Interviewer: The target is excisionase from Clostridia.

Its sequence is: MSYETVPGKETDPSRDQKYESPLMTFEEFLAYLKIGRTKGRELTRNPNYRFVVRIGRKVMVHKELLDDYLKKAAKYGLDI

The starting nanobody is: QVQLQESGGGLVQAGGSLRLSCAASGSDISKYDTTWYRQAPGKQREWVATMDENGSLFYASSVEGRFTLSRDNAKNTVYLQMNSLKPEDTAVYYCNLENDKGDYWGQGTQVTVSS

Structure prediction before any mutation:
């Protein structure tokens, strides 16, 4: 018999909470911006941008830093 | 109170170089977006380049590849290195510090590029 009043399952962060990563994989980044791989590689290889995190050989994208970059690109009218 | 002092302007022949400085006092310059704007006589003020608080660099297409931003945290100063200068770069250059709490401007430094 299962009871719906098991608050620990719904409010227990160690058991039911999904930890959202601040990092996106390269494929998630492409999907997030709705861009192709060529443009994605161009963006992640530009040394001027600070939203890329490299873990070993993995290229990851920091979501909040990417969002900040996008706001600045829009503010200044930058063609990316 | 945050204060800005621009320097490094002057007269230079086309193809030459200048380095502009934006020295801040009263706050840590790394807490701000540091932006250079320029204004030529009779024209609207034009965005030139920005170093944001995360260290990302943004350049207007008219200056990309010729102008470079850098920062010296020990001197609390942002630099704009201007290479391959053209007569159309002639303007008063202004430094701006901005974040969600403040917006500060220098008084400008004149850059004149002769042909």
């Amino acid at each position: 018999m299962s009871y719906e009043t098991v608050p620990g399952k719904e409010t227990d962060p160690s058991r039911d909470q999904k930890y959202e990563s601040p990092l996106m994989t390269f494929e998630e980044f492409l999907a997030y911006l709705k861009i192709g791989r060529t443009k994605g590689r161009e963006l992640t290889r530009n040394p001027n941008y600070r939203f890329v995190v490299r873990i070993g050989r993995k290229v990851m994208v920091h979501k909040e830093l990417l969002d900040d970059y996008l706001k600045k690109a829009a503010k200044y009218g930058l063609d990316i | 109170q945050v204060q800005l002092q621009e320097s490094g302007g002057g007269l230079v022949q086309a193809g030459g170089s200048l380095r502009l400085s934006c020295a801040a006092s009263g706050s840590d310059i790394s807490k701000y977006d540091t932006t250079w704007y320029r204004q030529a006589p009779g024209k609207q003020r034009e965005w030139v380049a920005t170093m944001d608080e995360n260290g990302s660099l943004f350049y207007a297409s008219s200056v990309e590849g010729r102008f470079t931003l850098s920062r010296d945290n020990a001197k609390n100063t942002v630099y704009l290195q201007m290479n391959s200068l053209k007569p159309e770069d002639t303007a008063v250059y202004y430094c701006n510090l901005e974040n969600d709490k403040g917006d500060y401007w220098g008084q400008g430094t004149q850059v004149t590029v002769s042909s």

Every structure and every effect on binding here is computed, not measured.

What happens with the binder mutations S56N and E98D?

Designer: Ser56 in CDR2 hydrogen-bonds to the backbone of target Arg50, and Glu98 in CDR3 forms a salt bridge with target Lys75. Predicted binding is greatly improved, and this mutant becomes the running best. Both interactions survive, and Asn56 also rests against target Arg50 and Tyr69, although binder Asp52 loses its salt bridge to target Lys72. The added packing may explain the gain, but neither mutation is tested alone.

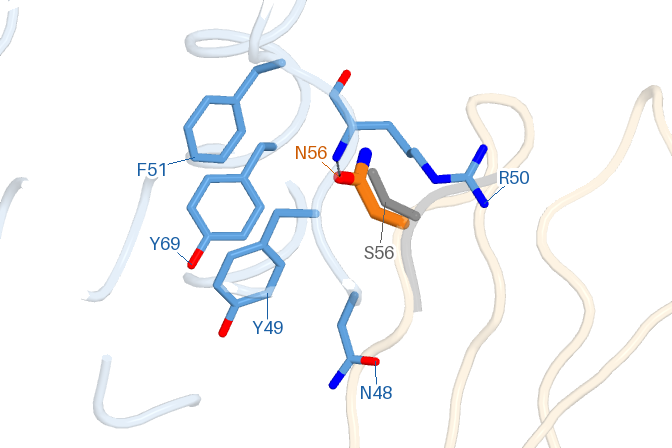
S56N near target Arg50 and Tyr69, with the old side chain gray, the new one orange and target residues blue. In every panel, a dashed line is a polar contact in that particular model; the text counts only contacts that most of the models share.

Interviewer: What about N54R with F58N?

Designer: In CDR2, Asn54 only grazes target Arg50, Leu65 and Asp68, while Phe58 nestles against target Tyr69, Lys72, Ala73 and Leu78. The pair is computed to be strongly unfavorable. No reliable binding arrangement emerges, perhaps because a small polar asparagine cannot replace phenylalanine on that largely nonpolar patch.

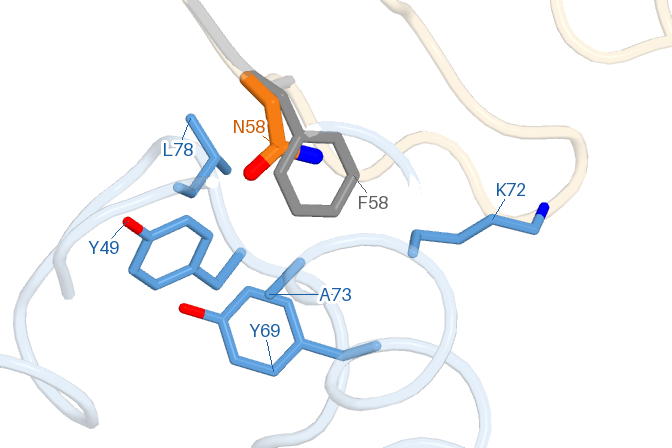
F58N laid onto the earlier pose, among target Tyr69, Lys72, Ala73 and Leu78.

Interviewer: And L57I with Y59D?

Designer: Leu57 in CDR2 lies against target Asn48, and their backbones share a hydrogen bond. Nearby Tyr59 brushes target Asn48 and Leu78. Predicted binding is essentially unchanged, so neither mutation is kept. Ile57 preserves both interactions, as one might expect when the hydrogen bond needs no particular side chain, and Asp59 still brushes Leu78.

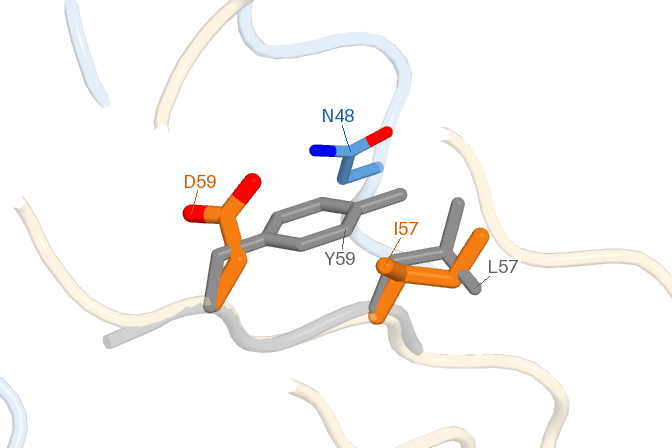
L57I and Y59D beside target Asn48.

Interviewer: How do N54H and D98E fare?

Designer: Asn54 sits at the fringe of the interface, and Asp98 pairs with target Lys75. Predicted binding is sharply reduced, and the binder's placement becomes uncertain. Glutamate at 98 makes the same salt bridge in the starting design, so I suspect the bulkier histidine, though the reversal may also cost something.

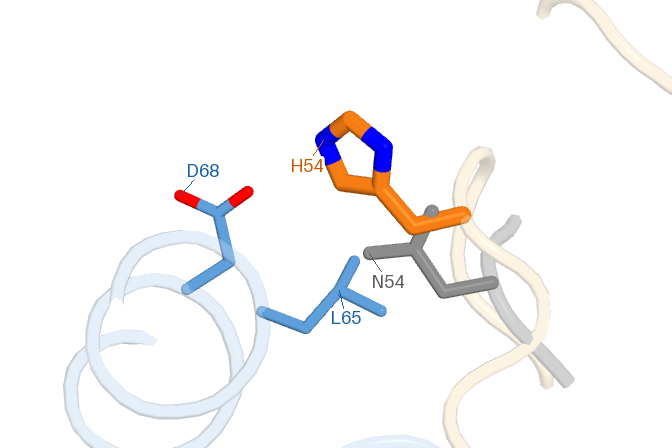
N54H near target Leu65 and Asp68.

Interviewer: What do D52P and N56D do?

Designer: Asp52 in CDR2 leans on target Lys72, and Asn56 engages target Arg50 and Tyr69. This combination is computed to be highly unfavorable, with no trustworthy complex to inspect. Proline could distort the loop, and aspartate lacks the amide that lets asparagine donate a hydrogen bond. Either could be responsible.

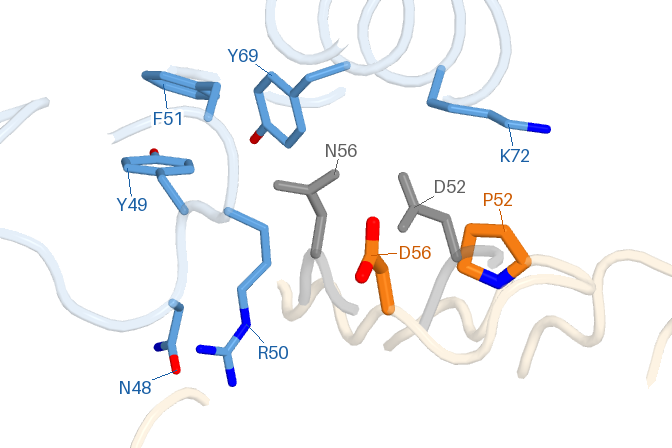
N56D and D52P with target Arg50, Tyr69 and Lys72.

Interviewer: Suppose the mutations are E53D and N56I?

Designer: Glu53 in CDR2 makes a salt bridge to target Lys72, while Asn56 bonds to the target's Arg50 backbone. Predicted binding is much reduced, and the pose is unresolved. Isoleucine's side chain cannot form a hydrogen bond, which is a plausible cause, but this mutant cannot separate that from the shortening at 53.

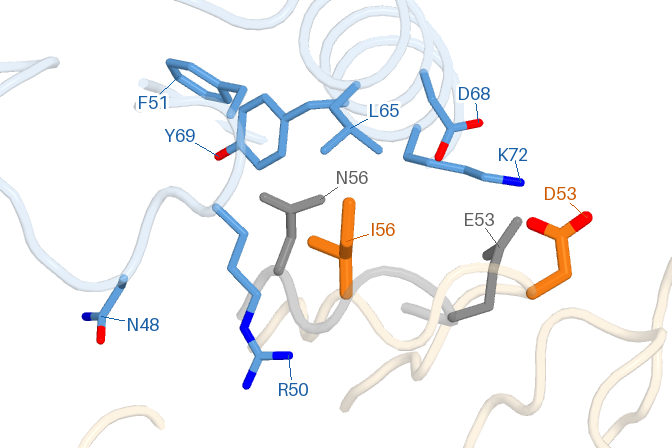
N56I and E53D near target Arg50, Tyr69 and Lys72.

Interviewer: What comes of D33Y and L57Q?

Designer: Asp33 in CDR1 packs against target Lys72, pairs with its charge and hydrogen-bonds to target Tyr76. Leu57 holds target Asn48. Together the mutations are computed to be very unfavorable. The binder adopts a different pose, with Tyr33 against target Arg50 and Gln57 making no lasting contact. Removing the charge at 33 may release an anchor of the original arrangement.

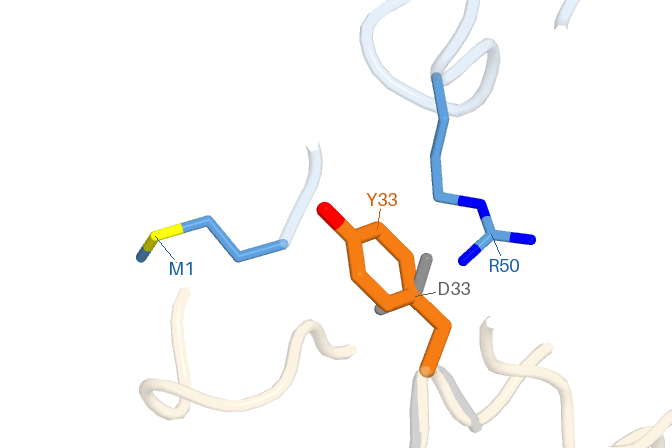
D33Y with target Met1 and Arg50, the old binder laid onto the new pose.

Interviewer: And D33E alongside N54D?

Designer: Asp33 links target Lys72 and Tyr76, and Asn54 skims a patch that includes target Asp68. Predicted binding is heavily reduced, leaving no dependable pose. Glutamate keeps the charge but may carry it too far out, while Asp54 could be repelled by Asp68.

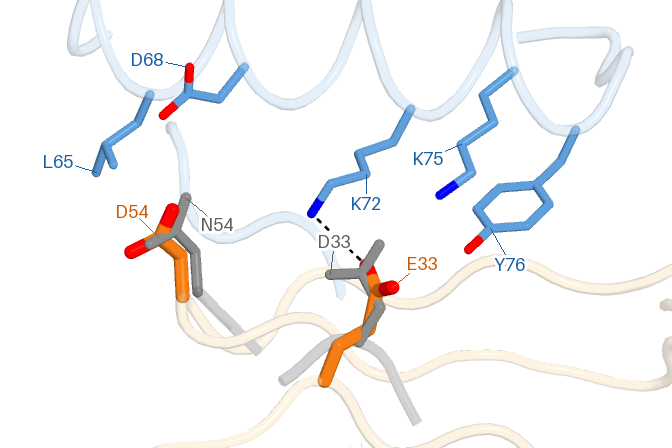
D33E and N54D with target Asp68, Lys72, Lys75 and Tyr76.

Interviewer: How about L57I with F58D?

Designer: Leu57 adjoins target Asn48, and Phe58 covers the patch around target Tyr69 and Leu78. The mutant is computed to be strongly unfavorable and cannot be placed with confidence. Since L57I is tolerated alongside Y59D, F58D is the likelier cause. Burying a carboxylate against nonpolar groups strips away its water with little in return.

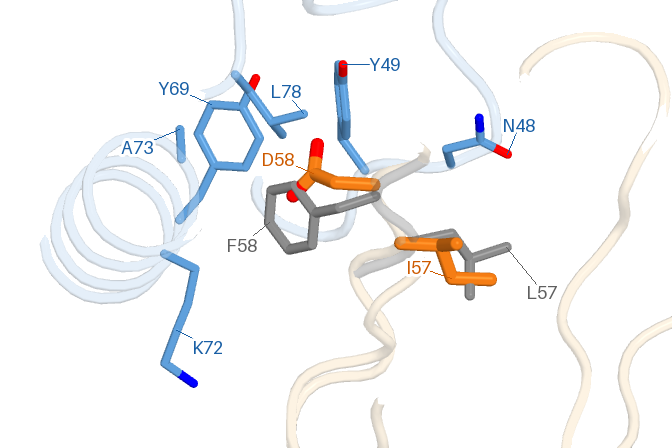
F58D and L57I laid onto the earlier pose, near target Asn48, Tyr69 and Leu78.

Interviewer: What is the effect of D33S and Y59W?

Designer: Asp33 bonds with target Lys72 and Tyr76, whereas Tyr59 hardly reaches target Asn48 and Leu78. Predicted binding is greatly reduced, without a settled pose. Serine cannot make the salt bridge, which probably matters, although tryptophan's bulk may contribute.

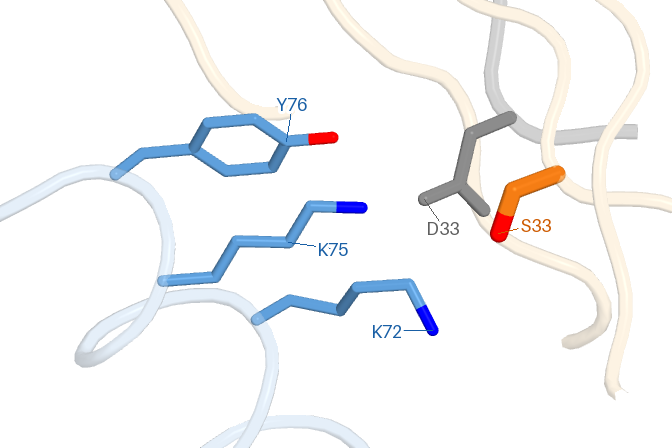
D33S beside target Lys72, Lys75 and Tyr76.

Interviewer: What about T35R and F58Y?

Designer: Thr35 in CDR1 lightly touches target Tyr76, and Phe58 sits against target Tyr69, Lys72, Ala73 and Leu78. These changes are computed to be very unfavorable, and no convincing complex forms. Arginine may crowd Tyr76 and bring positive charge toward the target's lysines, while the new hydroxyl at 58 may lack room.

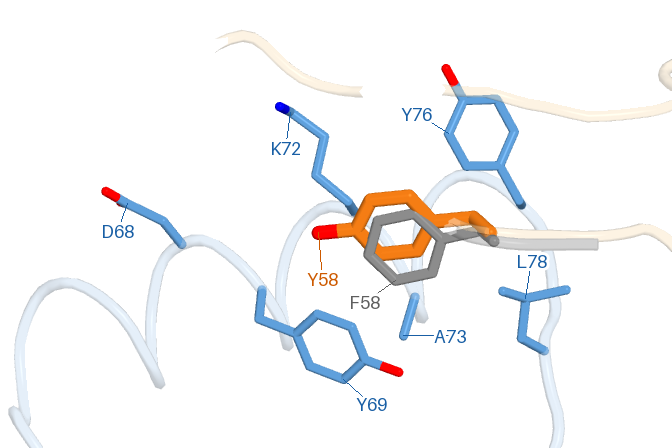
F58Y among target Tyr69, Lys72, Ala73 and Leu78.

Interviewer: And T35V with D103N?

Designer: Thr35 has only that light touch on target Tyr76, and Asp103 in CDR3 has no persistent target contact. Predicted binding is improved, so both mutations join the running best. Val35 now packs against Tyr76, while Asn103 still has no steady partner. Swapping threonine's hydroxyl for a methyl plausibly suits the aromatic ring, though removing the charge at 103 could help indirectly.

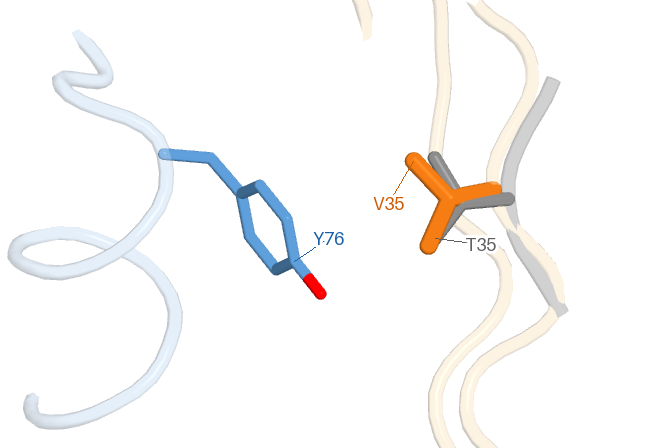
T35V next to target Tyr76.

Interviewer: How do E53D and F58M turn out?

Designer: Glu53 pairs with target Lys72, and Phe58 contacts target Tyr69, Lys72, Ala73 and Leu78. The mutant is computed to be favorable and becomes the running best. Asp53 retains the salt bridge, Met58 keeps those contacts except Ala73, and binder Asp33 gains packing against target Tyr76. Flexible, nonpolar methionine may let the surfaces settle together, or the shorter acid may hold Lys72 with less loss of freedom.

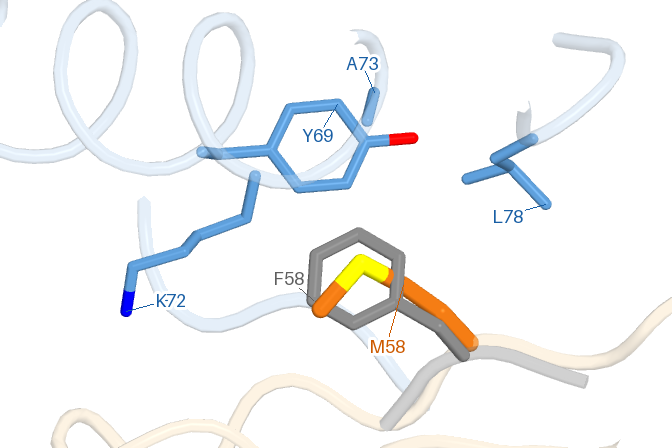
F58M with target Tyr69, Lys72, Ala73 and Leu78.

Interviewer: What follows from T50A and M58V?

Designer: Binder Thr50 in CDR2 rests on target Tyr76, and Met58 spans target Tyr69, Lys72 and Leu78. Predicted binding is sharply reduced. Both new residues pack only against Leu78. The binder's framework Trp47 leaves Tyr76 for target Gly77 and Asp79, its Asp52 slips off Lys72, and its Asp98 gains a hydrogen bond to Tyr76. The shorter side chains seem to underfill the interface and let it shift.

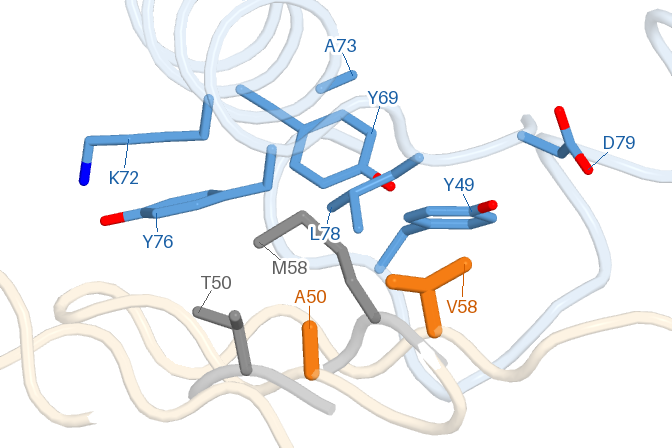
M58V and T50A near target Tyr69, Tyr76, Leu78 and Asp79.

Interviewer: What about L57Y with Y59F?

Designer: Leu57 has its backbone bond and packing with target Asn48, and Tyr59 grazes target Asn48 and Leu78. The pair is computed to be unfavorable. Those contacts persist, but binder Asp33 and Asp52 lose their packing against target Tyr76 and Lys72, respectively. The local contacts don't explain the result; a small shift of the binder might.

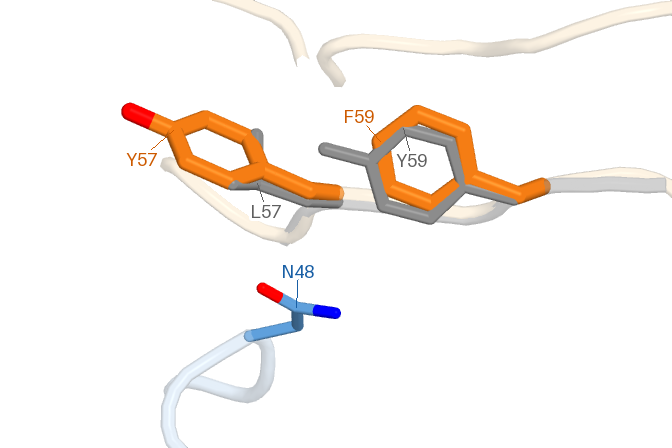
L57Y and Y59F beside target Asn48.

Interviewer: And D33E with V35S?

Designer: Asp33 engages target Lys72 and Tyr76, and Val35 lies against that same tyrosine. Predicted binding is greatly reduced, even though polar contacts are gained. Glu33 adds a salt bridge to target Lys75, Ser35 hydrogen-bonds to Tyr76, and binder Asp52 regains its bridge to Lys72. Such bonds compete with water, so they may not repay the loss of valine's packing or the cost of ordering a longer acid.

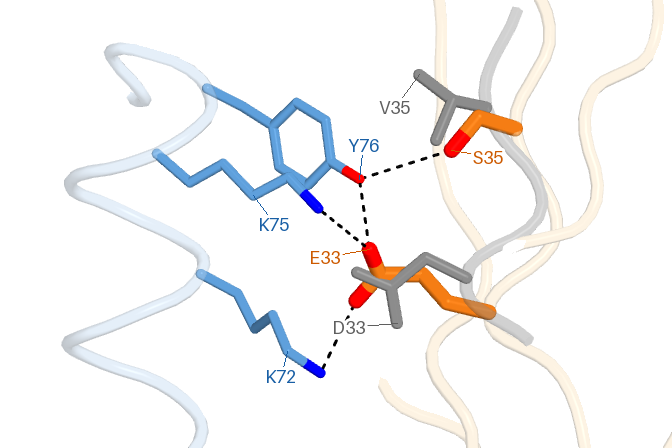
D33E and V35S with target Lys72, Lys75 and Tyr76.

Interviewer: What happens with N54H and M58F?

Designer: Asn54 just reaches target Arg50, Leu65 and Asp68, while Met58 lies across target Tyr69, Lys72 and Leu78. This mutant is computed to be highly unfavorable. His54 presses against Leu65 and Asp68, and Phe58 recovers target Ala73. Binder Asp33 and Asp52 gain salt bridges, but Asp33 loses its packing against target Tyr76, and Asn56 against Tyr69. Phenylalanine serves earlier designs well, so I lean toward crowding by histidine, though losing methionine may contribute.

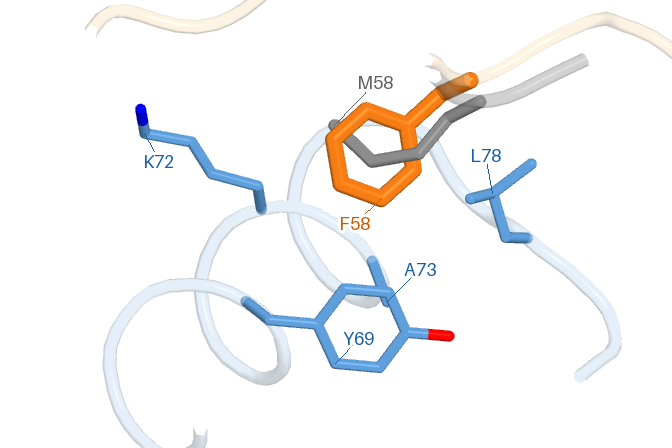
M58F among target Tyr69, Lys72, Ala73 and Leu78.

Interviewer: How does N54H do with N56K?

Designer: Asn54 is at the rim near target Leu65, and Asn56 bonds to target Arg50 and touches Tyr69. Predicted binding is much reduced, with no reliable placement. Lysine would put a long, positive side chain beside Arg50, possibly compounding any trouble from histidine.

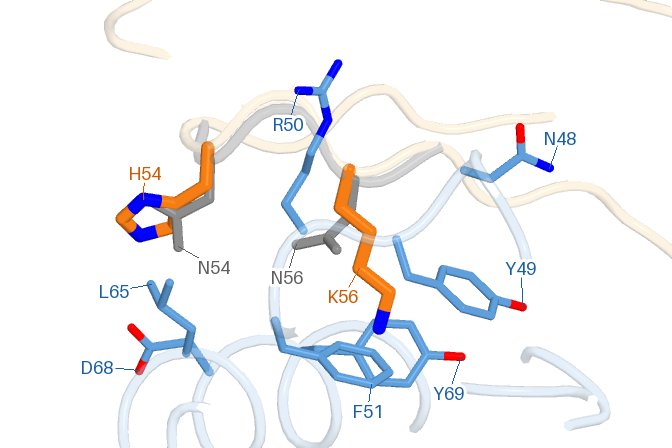
N56K and N54H laid onto the earlier pose, near target Arg50, Leu65 and Tyr69.

Interviewer: And N54Y with Y59Q?

Designer: Both old residues make only glancing contact, Asn54 with target Arg50, Leu65 and Asp68, and Tyr59 with target Asn48 and Leu78. The combination is computed to be strongly unfavorable. Tyr54 packs against Arg50 and Leu65, Gln59 stays marginal, and binder Asp52 loses its packing against target Lys72. A ring at 54 may gain contact at the expense of the loop's overall fit, though the change at 59 could share the cost.

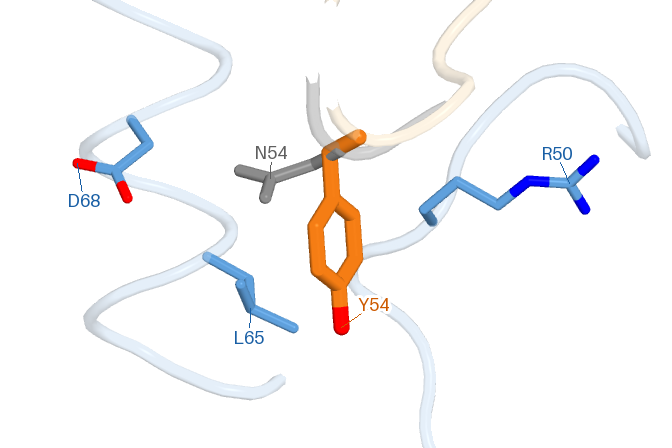
N54Y near target Arg50, Leu65 and Asp68.

Interviewer: Which design is best overall?

Designer: The one carrying T35V, E53D, S56N, F58M, E98D and D103N. Its predicted binding is greatly improved over the start, and its interface is modelled with confidence.

Its sequence is: QVQLQESGGGLVQAGGSLRLSCAASGSDISKYDTVWYRQAPGKQREWVATMDDNGNLMYASSVEGRFTLSRDNAKNTVYLQMNSLKPEDTAVYYCNLDNDKGNYWGQGTQVTVSS

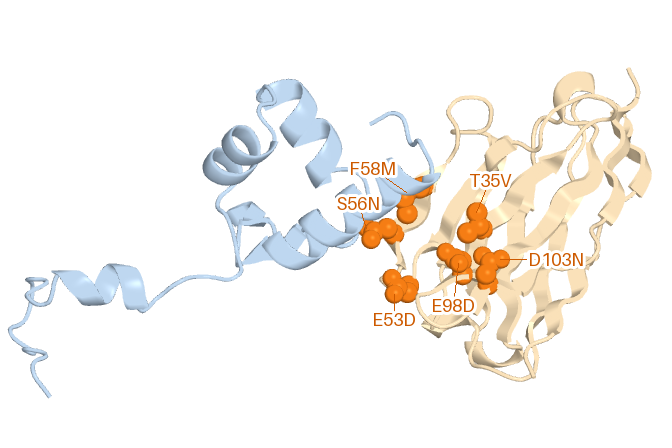
The whole final complex, with the target pale blue, the binder pale orange and side chains that differ from the start as orange spheres.

Interviewer: What does this target want from a binder?

Designer: The predictions favor short acids facing the target's lysines, with binder Asp33 and Asp53 at Lys72 and Asp98 at Lys75. They favor surrounding target Tyr76 with binder Val35, Trp47 and Thr50, plus a hydrogen bond from Asp33. Along CDR2, they favor Asp52 against target Lys72, Asn56 bonding to the target's Arg50 backbone, and leucine or isoleucine at 57 beside target Asn48. Position 58 does best with a sizeable nonpolar side chain, methionine or phenylalanine, covering target Tyr69, Lys72 and Leu78.

The mutations come in pairs, so individual preferences remain inferences. Still, the predictions argue against replacing Asp33 or Asn56, putting polar or short side chains at 58, or placing arginine or serine at 35. They also favor keeping Asn54, despite its faint contact, since every mutant that replaces it fares far worse. Extra salt bridges appear to be a poor trade when they cost snug packing around target Tyr69 and Tyr76.